# Reshaping a nanobody against a Micrococcaceae serine protease

Our target is a serine protease from Micrococcaceae.

Target sequence: MDFEKVVAPLLTLVPGTDIVRFGSGFFVRISGEVFLTTTAHLCDFELAPRAEWDVWANQIFLIDTKSSLGEGEMTTLANFELFTPDHDNERVPRFKYLLRAERPGTIADLILIPIQTDNPVLDMYDAFDLPADIGAHMAGEMVTQLGRRSDFPALSVAQHHSTQSAGPVRIMFPNGQEGDSGGPAIDKGGNLVGMNVGSHVNLSDHAMLMSPEAIVALAASVNGVVPNWPQFAPAS

Starting nanobody, numbered sequentially along its chain: DVQLQESGGGLVQAGGSLRLSCAASGSTRSIFTMGWWRQAPGKEREFVARIVFKTTADLADSVKGRFTISIDSAENTLALQMNRLKPEDTAVYYCFAFAKDKYWGQGTQVTVSS

Structure prediction before any mutation:
């Protein structure tokens, strides 16, 4: 498994602000549909993601891994519009979402952005085939966290182990780092254990993962119906 | 280091047009966003427009349809074409550029008389 082709470096900008966020995402294939998977908090610059679309970024940019924030050039491989064109100050999401934070101990923090099957980005990134590629979550088993925050867009790789589960959330130890959010956690076989969504609310030295089962369930839901995603903006 | 030099401000009658320019120099290769903010007397600085990755324009709702933003990618020169100007567009307009760090120009005054 080539980790560079699994975890995508993502960037968002919030309209009306000077706020830029850097994060991670990955691709899943479910029932023939392909989605870009990432956290809702990448797009909403509040700590408690919610359906207040006016504070959300307009697009997610997928950054070329040869980019550099330092002295090199920053280039994009793809641009994913998050909303339909503005209509009377009403933004309609083009993605499926789970935004509800449950109190305590559970945070829903997941978006799925449908990707057209002819999008060239799919030649550059591998997708997890769900449910076939769902990894086991067994206490004590090794889990590898992938991310794109450390010296963005450089690849980060870290070792953890599975602990417990709580409904749609899988838990691992030790906690991840800020660059891990939106990134996949995988087992030794390269199967998806979950998507990192940050610290456990009660066990601060542990991280929460949205389970692959929650991802599959969101993809199958009719809530938050997502229109077809337009072609990406080409890199210059 | 990035240096931003603004030009094109001035006095214009309501309904008129004005074109602002901003030239970026220095370590410009990693700039991925350039744009304009403005500040009217007694008000907070507010977003006007930006170009992201030289291709994607974002404009504030208050200027959509009246202002156009463009960039000359070869010279890293940003332009803001302002049409159908209103007195409420009166402000100091600041160029900004975003890379690893944020860079701001010194500002240029735009005054729209009734």
């Amino acid at each position: 498994m080539d980790f560079e082709k699994v975890v995508a470096p993502l960037l968002t900008l919030v309209p009306g602000t000077d706020i830029v966020r850097f994060g991670s995402g990955f691709f899943v294939r479910i029932s023939g549909e392909v989605f870009l998977t990432t956290t809702a908090h990448l797009c909403d610059f509040e700590l408690a993601p919610r359906a207040e679309w006016d504070v959300w970024a307009n697009q997610i940019f997928l950054i070329d891994t040869k980019s550099s924030l330092g002295e090199g050039e920053m280039t994009t491989l793809a641009n994913f519009e998050l909303f339909t064109p503005d209509h009377d100050n009403e933004r309609v999401p083009r993605f499926k979402y789970l935004l509800r934070a449950e109190r305590p101990g559970t945070i829903a923090d997941l978006i799925l952005i449908p990707i057209q099957t002819d999008n060239p980005v799919l030649d550059m990134y591998d997708a997890f085939d769900l449910p076939a590629d769902i990894g086991a979550h067994m206490a004590g088993e090794m889990v590898t966290q992938l991310g794109r925050r450390s010296d963005f867009p450089a690849l980060s790789v870290a070792q953890h182990h599975s602990t417990q589960s709580a409904g749609p959330v899988r838990i691992m130890f030790p906690n991840g780092q800020e660059g891990d959010s939106g990134g996949p956690a995988i087992d030794k076989g390269g199967n998806l254990v979950g998507m990192n969504v940050g610290s456990h609310v009660n066990l601060s030295d542990h991280a929460m993962l949205m389970s692959p089962e929650a991802i599959v369930a969101l993809a199958a839901s009719v809530n938050g119906v997502v229109p077809n995603w337009p072609q990406f903006a080409p890199a210059s | 280091d990035v240096q931003l030099q603004e030009s094109g401000g001035g006095l214009v009658q309501a309904g008129g047009s004005l074109r602002l320019s901003c030239a970026a120099s220095g370590s410009t290769r990693s700039i991925f966003t350039m744009g304009w903010w403005r500040q009217a007397p007694g008000k907070e600085r507010e977003f006007v427009a930006r170009i992201v990755f030289k291709t994607t324009a974002d404009l504030a709702d208050s200027v959509k349809g009246r202002f156009t933003i463009s960039i000359d990618s070869a010279e890293n020169t940003l332009a803001l074409q302002m049409n159908r100007l209103k007195p409420e567009d009166t402000a100091v307009y600041y160029c900004f550029a975003f890379a690893k760090d944020k860079y701001w120009g010194q500002g240029t005054q735009v005054t729209v008389s009734s």

Every structure and outcome here comes from computer modelling, so treat the effects as plausible but untested.

## Trial 1: Ser30Arg/Val52Leu/Phe53Leu

We begin with Ser30Arg/Val52Leu/Phe53Leu, which brings a large predicted loss against the starting design, our first reference. In that design, CDR1's Ser30 hydrogen-bonds to the backbone of target Gly70. In CDR2, Val52 rests against target Leu13 and Phe61, while Phe53 covers target Phe61, Ile63, Met74, Thr75 and Thr76. The variant cannot be placed reliably, so we cannot tell which substitution disturbs this largely hydrophobic fit.

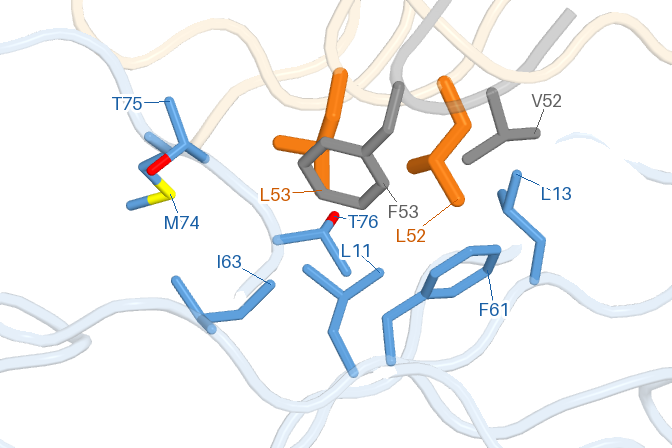
Phe53Leu and Val52Leu near target Leu13, Phe61, Ile63 and Met74, with old side chains gray, new ones orange and target residues blue. Each close-up shows one of several predicted models, with close polar atoms joined by dashes; a bond that most other predictions lack is treated as absent in the text.

## Trial 2: Thr56Val

Thr56Val, in CDR2, gives a predicted gain. Valine trades threonine's hydroxyl for a methyl group and still leans on target Phe61. Elsewhere, binder Ser30 and Lys102 lose their hydrogen bonds to the backbones of target Gly70 and Asp18, so the contacts do not explain the improvement. This variant becomes the reference.

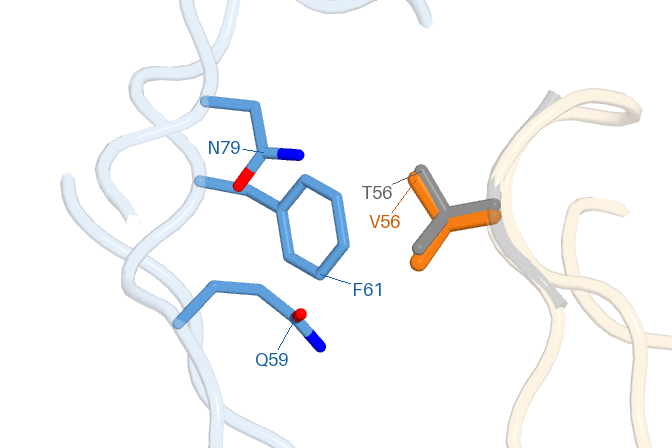
Thr56Val beside target Gln59, Phe61 and Asn79.

## Trial 3: Ala99Tyr/Lys102Asn

With Ala99Tyr/Lys102Asn in CDR3, the predicted loss is large. In the reference, Ala99 only grazes target Leu69, and Lys102 forms a salt bridge with target Asp18. Neutral asparagine cannot supply that charge, and tyrosine needs far more room than alanine. Either could be why no dependable binding arrangement emerges.

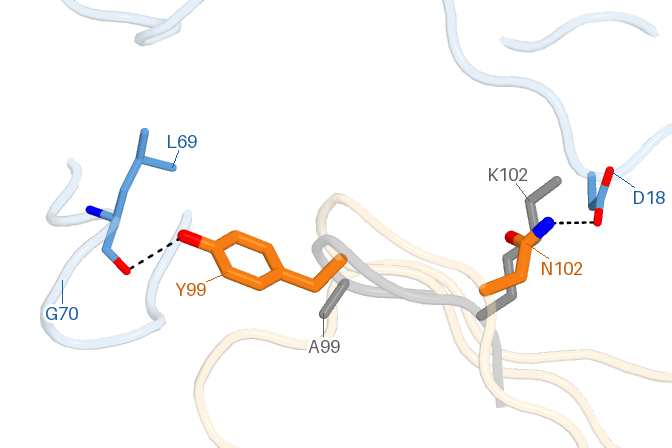
Lys102Asn and Ala99Tyr with target Asp18, Leu69 and Gly70.

## Trial 4: Phe53Tyr/Asp58Tyr

Phe53Tyr/Asp58Tyr, both in CDR2, produces a large predicted loss. The first substitution adds a hydroxyl to the ring lying against target Phe61, Ile63 and Met74. The second replaces the aspartate that hydrogen-bonds to the target's Asn58. Burying a polar group could be costly, as could the extra bulk, but the variant's position is too uncertain for us to choose.

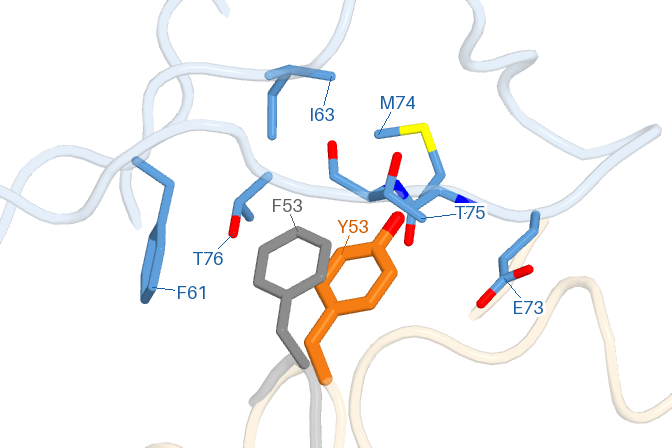
Phe53Tyr, overlaid on the reference's pose, with target Phe61, Ile63, Met74 and Thr76.

## Trial 5: Arg50His/Lys100Gln

Now take Arg50His/Lys100Gln, for which we see a large predicted loss. CDR2's Arg50 normally lies along target Leu13 and hydrogen-bonds to the backbone of target Val14 and Thr17, while CDR3's Lys100 touches target Gly70. Histidine is probably too short to reproduce those bonds. Still, the model offers no trustworthy complex, and glutamine may contribute too.

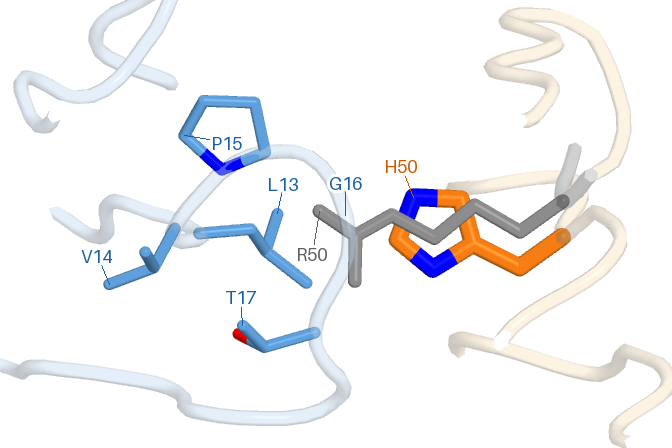
Arg50His beside the target stretch from Leu13 to Thr17.

## Trial 6: Ser30Gly

Ser30Gly leaves the prediction essentially unchanged. Serine sits against target Gly70, whereas glycine just brushes target Gly70, Glu71, Gly72 and Met74. The serine side chain apparently adds little here, and we keep the reference.

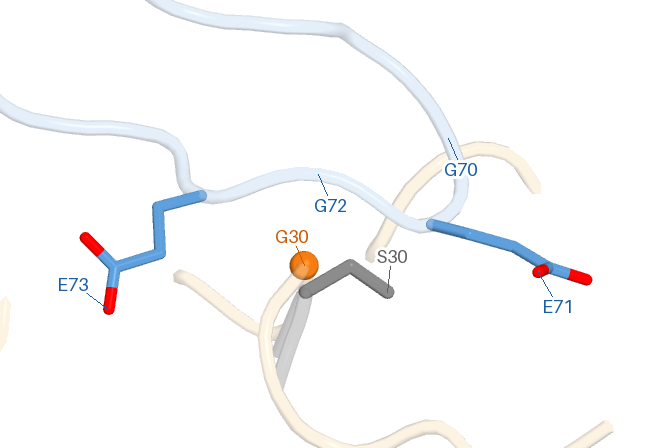
Ser30Gly next to the target loop from Gly70 to Glu73.

## Trial 7: Phe53Leu

What about Phe53Leu on its own? It causes a large predicted loss. Leucine keeps target Phe61 and Met74 but gives up Ile63, Thr75 and Thr76, and binder Lys100 leaves target Gly70. Being hydrophobic is evidently insufficient: this patch seems to need the breadth of a flat ring. This substitution could also account for much of trial 1.

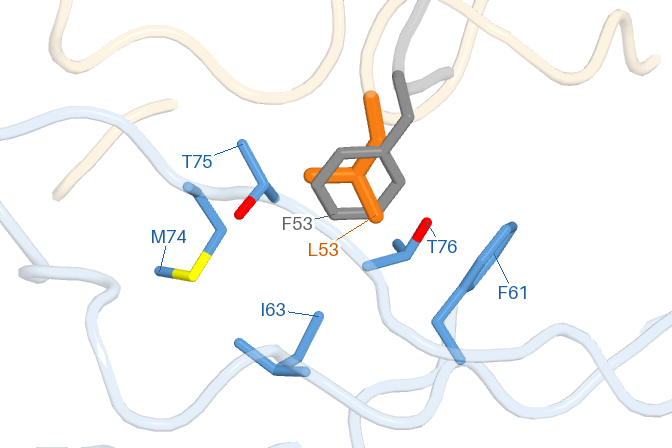
Phe53Leu against target Phe61, Ile63, Met74, Thr75 and Thr76.

## Trial 8: Arg50Ile

Arg50Ile results in a predicted loss. Isoleucine preserves the contact with target Leu13 but has no side-chain donors for the backbone of Val14 and Thr17. Binder Phe32 also slips off target Val20, and binder Val52 off Leu13. We can infer that arginine's hydrogen bonds help seat the surrounding hydrophobic residues.

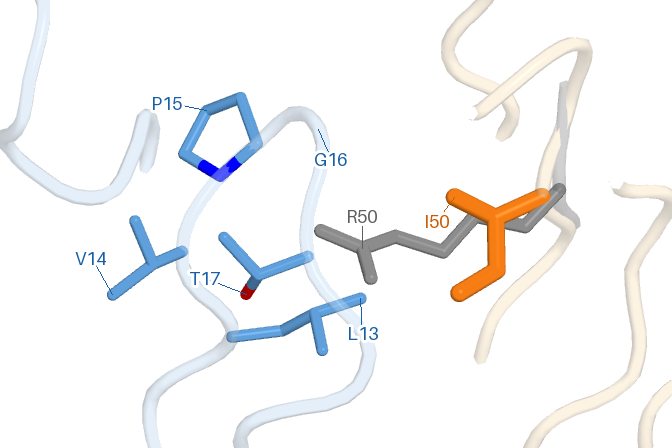
Arg50Ile with target Leu13, Val14 and Thr17.

## Trial 9: Thr55Glu/Val56Asn/Asp58Glu

Three CDR2 substitutions, Thr55Glu/Val56Asn/Asp58Glu, together yield a predicted gain. Position 55 makes no consistent contact before or after. Asn56 meets target Phe61 just as valine did, so a polar side chain is acceptable there. Glu58 only skims the target's Asn58, giving up aspartate's hydrogen bond. Binder Phe53 also loses target Thr75, and binder Lys100 loses target Gly70.

Nothing in these contacts accounts for the gain, and we cannot credit any one substitution. All three enter the reference.

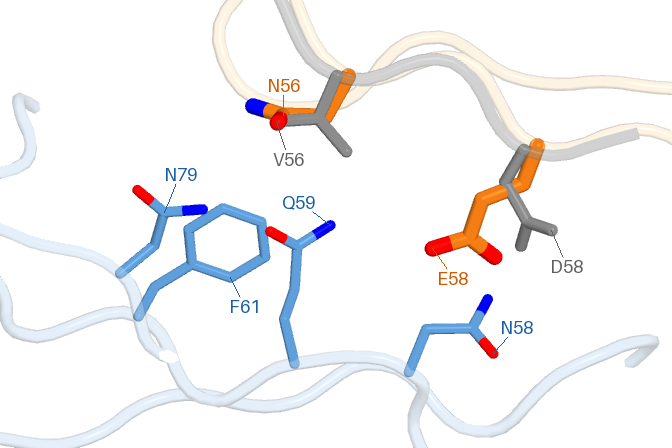
Val56Asn and Asp58Glu near target Asn58, Gln59, Phe61 and Asn79.

## Trial 10: Thr33Val/Ala57Ile

From Thr33Val/Ala57Ile we get a predicted gain. In CDR1, Thr33 had only a glancing contact with target Leu13, and valine now nestles against it, as suits a nonpolar side chain. CDR2's position 57 has no lasting contact either way. New contacts also appear between binder Phe32 and target Leu69, binder Phe98 and target Phe22, and binder Trp104 and target Asp18.

Valine may help the whole face settle closer, though isoleucine could be shaping its own loop. Both carry forward in the new reference.

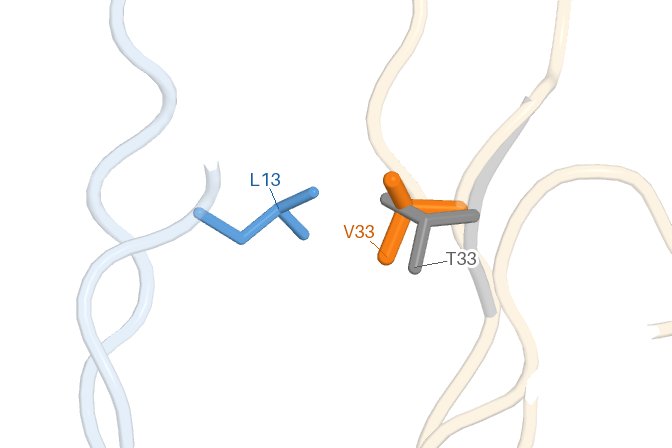
Thr33Val beside target Leu13.

## Trial 11: Phe98Ser

A predicted loss follows from Phe98Ser in CDR3. The ring spanned target Val20 and Phe22, whereas little serine scarcely reaches Val20. CDR1 loosens as well, with Ser30, Phe32 and Val33 losing target Gly70, Leu69 and Leu13, respectively. Binder Phe53 regains target Thr75 and binder Lys102 regains its bond to the Asp18 backbone, but these apparently cannot replace the missing hydrophobic cover.

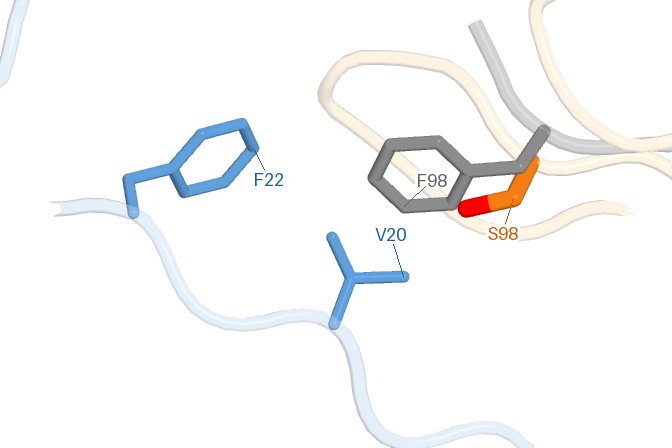
Phe98Ser facing target Val20 and Phe22.

## Trial 12: Phe53Ile

For Phe53Ile, the model returns a large predicted loss. Phenylalanine reaches target Phe61, Ile63, Met74 and Thr76, but isoleucine holds on to none of them. Branching close to the backbone, it probably cannot extend across the patch. Like leucine, it points to the importance of the ring's size and shape.

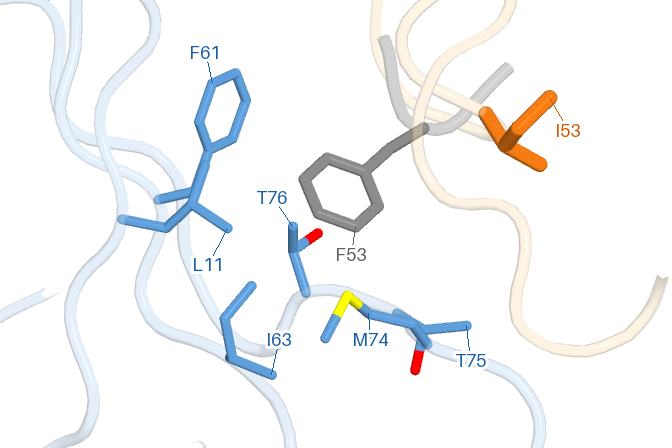
Phe53Ile with target Phe61, Ile63, Met74 and Thr76.

## Trial 13: Phe96Asp

Phe96Asp, at the base of CDR3, comes with a predicted loss. Phenylalanine lies against target Asp18, while the new aspartate makes no stable contact, and framework Trp104 loses Asp18 too. Removing the ring takes away a surface for Asp18 to rest on, and the added negative charge may repel it.

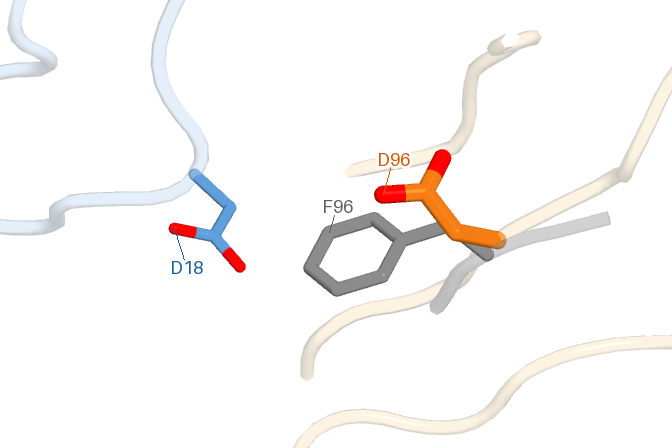
Phe96Asp near target Asp18.

## Trial 14: Lys100Pro

Lys100Pro leads to a predicted loss. In this reference, the lysine runs alongside target Leu69. Proline abandons that contact and only lightly meets target Phe22. Although binder Phe53 picks up target Thr75, the same CDR1 contacts disappear as with Phe98Ser. Proline's short reach and rigid backbone may reshape CDR3 and shift the neighbouring loop.

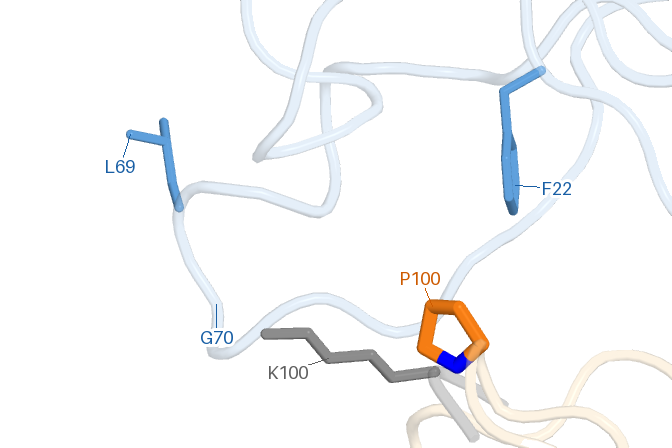
Lys100Pro with target Phe22, Leu69 and Gly70.

## Trial 15: Ser30Gly/Arg50Phe

Combining Ser30Gly/Arg50Phe gives a large predicted loss. Gly30 exchanges serine's contact with target Gly70 for faint ones with Gly72 and Met74. Phe50 stays against target Leu13 but cannot hydrogen-bond to the backbone of Val14 and Thr17. Binder Val52 loses target Leu13 and binder Trp104 loses target Asp18, although binder Phe53 recovers target Thr75 and binder Glu58 bonds to target Asn58.

Since Ser30Gly was neutral in an earlier reference, losing arginine is the likelier cause, consistent with Arg50Ile.

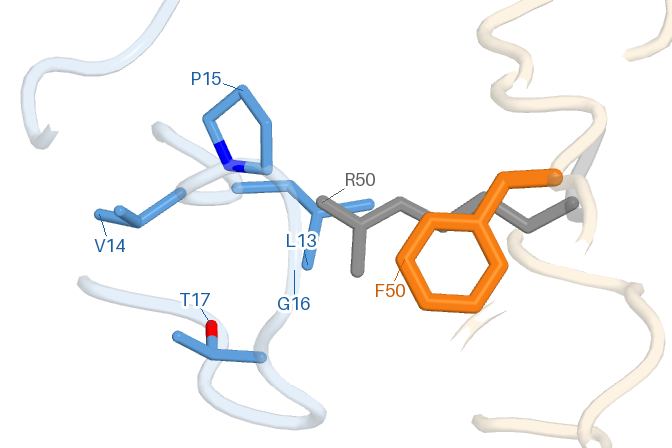
Arg50Phe alongside the target stretch from Leu13 to Thr17.

## What this target wants

Our best design is the reference from trial 10. Relative to the start it carries Thr33Val/Thr55Glu/Thr56Asn/Ala57Ile/Asp58Glu, for a large predicted gain and a confidently modelled interface.

Final sequence: DVQLQESGGGLVQAGGSLRLSCAASGSTRSIFVMGWWRQAPGKEREFVARIVFKENIELADSVKGRFTISIDSAENTLALQMNRLKPEDTAVYYCFAFAKDKYWGQGTQVTVSS

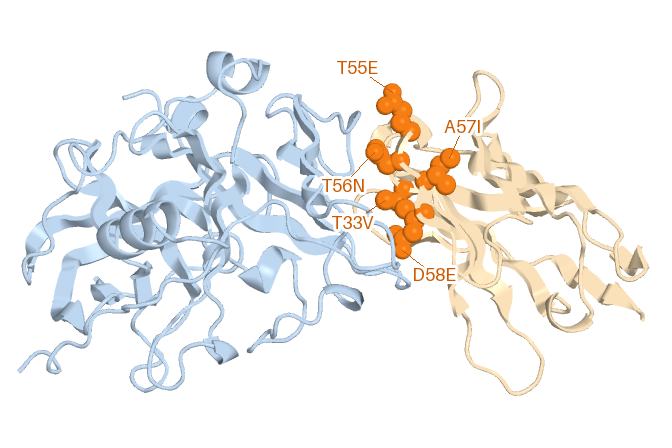
The whole final complex, with the target pale blue, the binder pale orange and side chains that differ from the start as orange spheres.

So what do the predictions favor? First, aromatic rings on the target's hydrophobic strands: binder Phe53 over target Phe61, Ile63 and Met74, and binder Phe98 over target Val20 and Phe22. Compact, nonpolar Val33 and Val52 on the binder flank target Leu13. Binder Phe32, Trp37 and Phe47 add further contacts, but were never varied.

Second, they favor a long hydrogen-bond donor, arginine, at binder position 50 to grip the backbone of target Val14 and Thr17. Around target Asp18, the preferred design keeps the ring of Phe96 and the positive charge of Lys102, though that lysine was never changed alone. Lys100 supplies a long side chain against target Leu69.

There is more freedom at binder position 30, which tolerates glycine, and across positions 55 to 58, which accept several substitutions. The predictions argue against aliphatic replacements for Phe53, hydrophobic replacements for Arg50, a small polar residue at 98, proline at 100, and a negative charge at 96, facing the target's Asp18.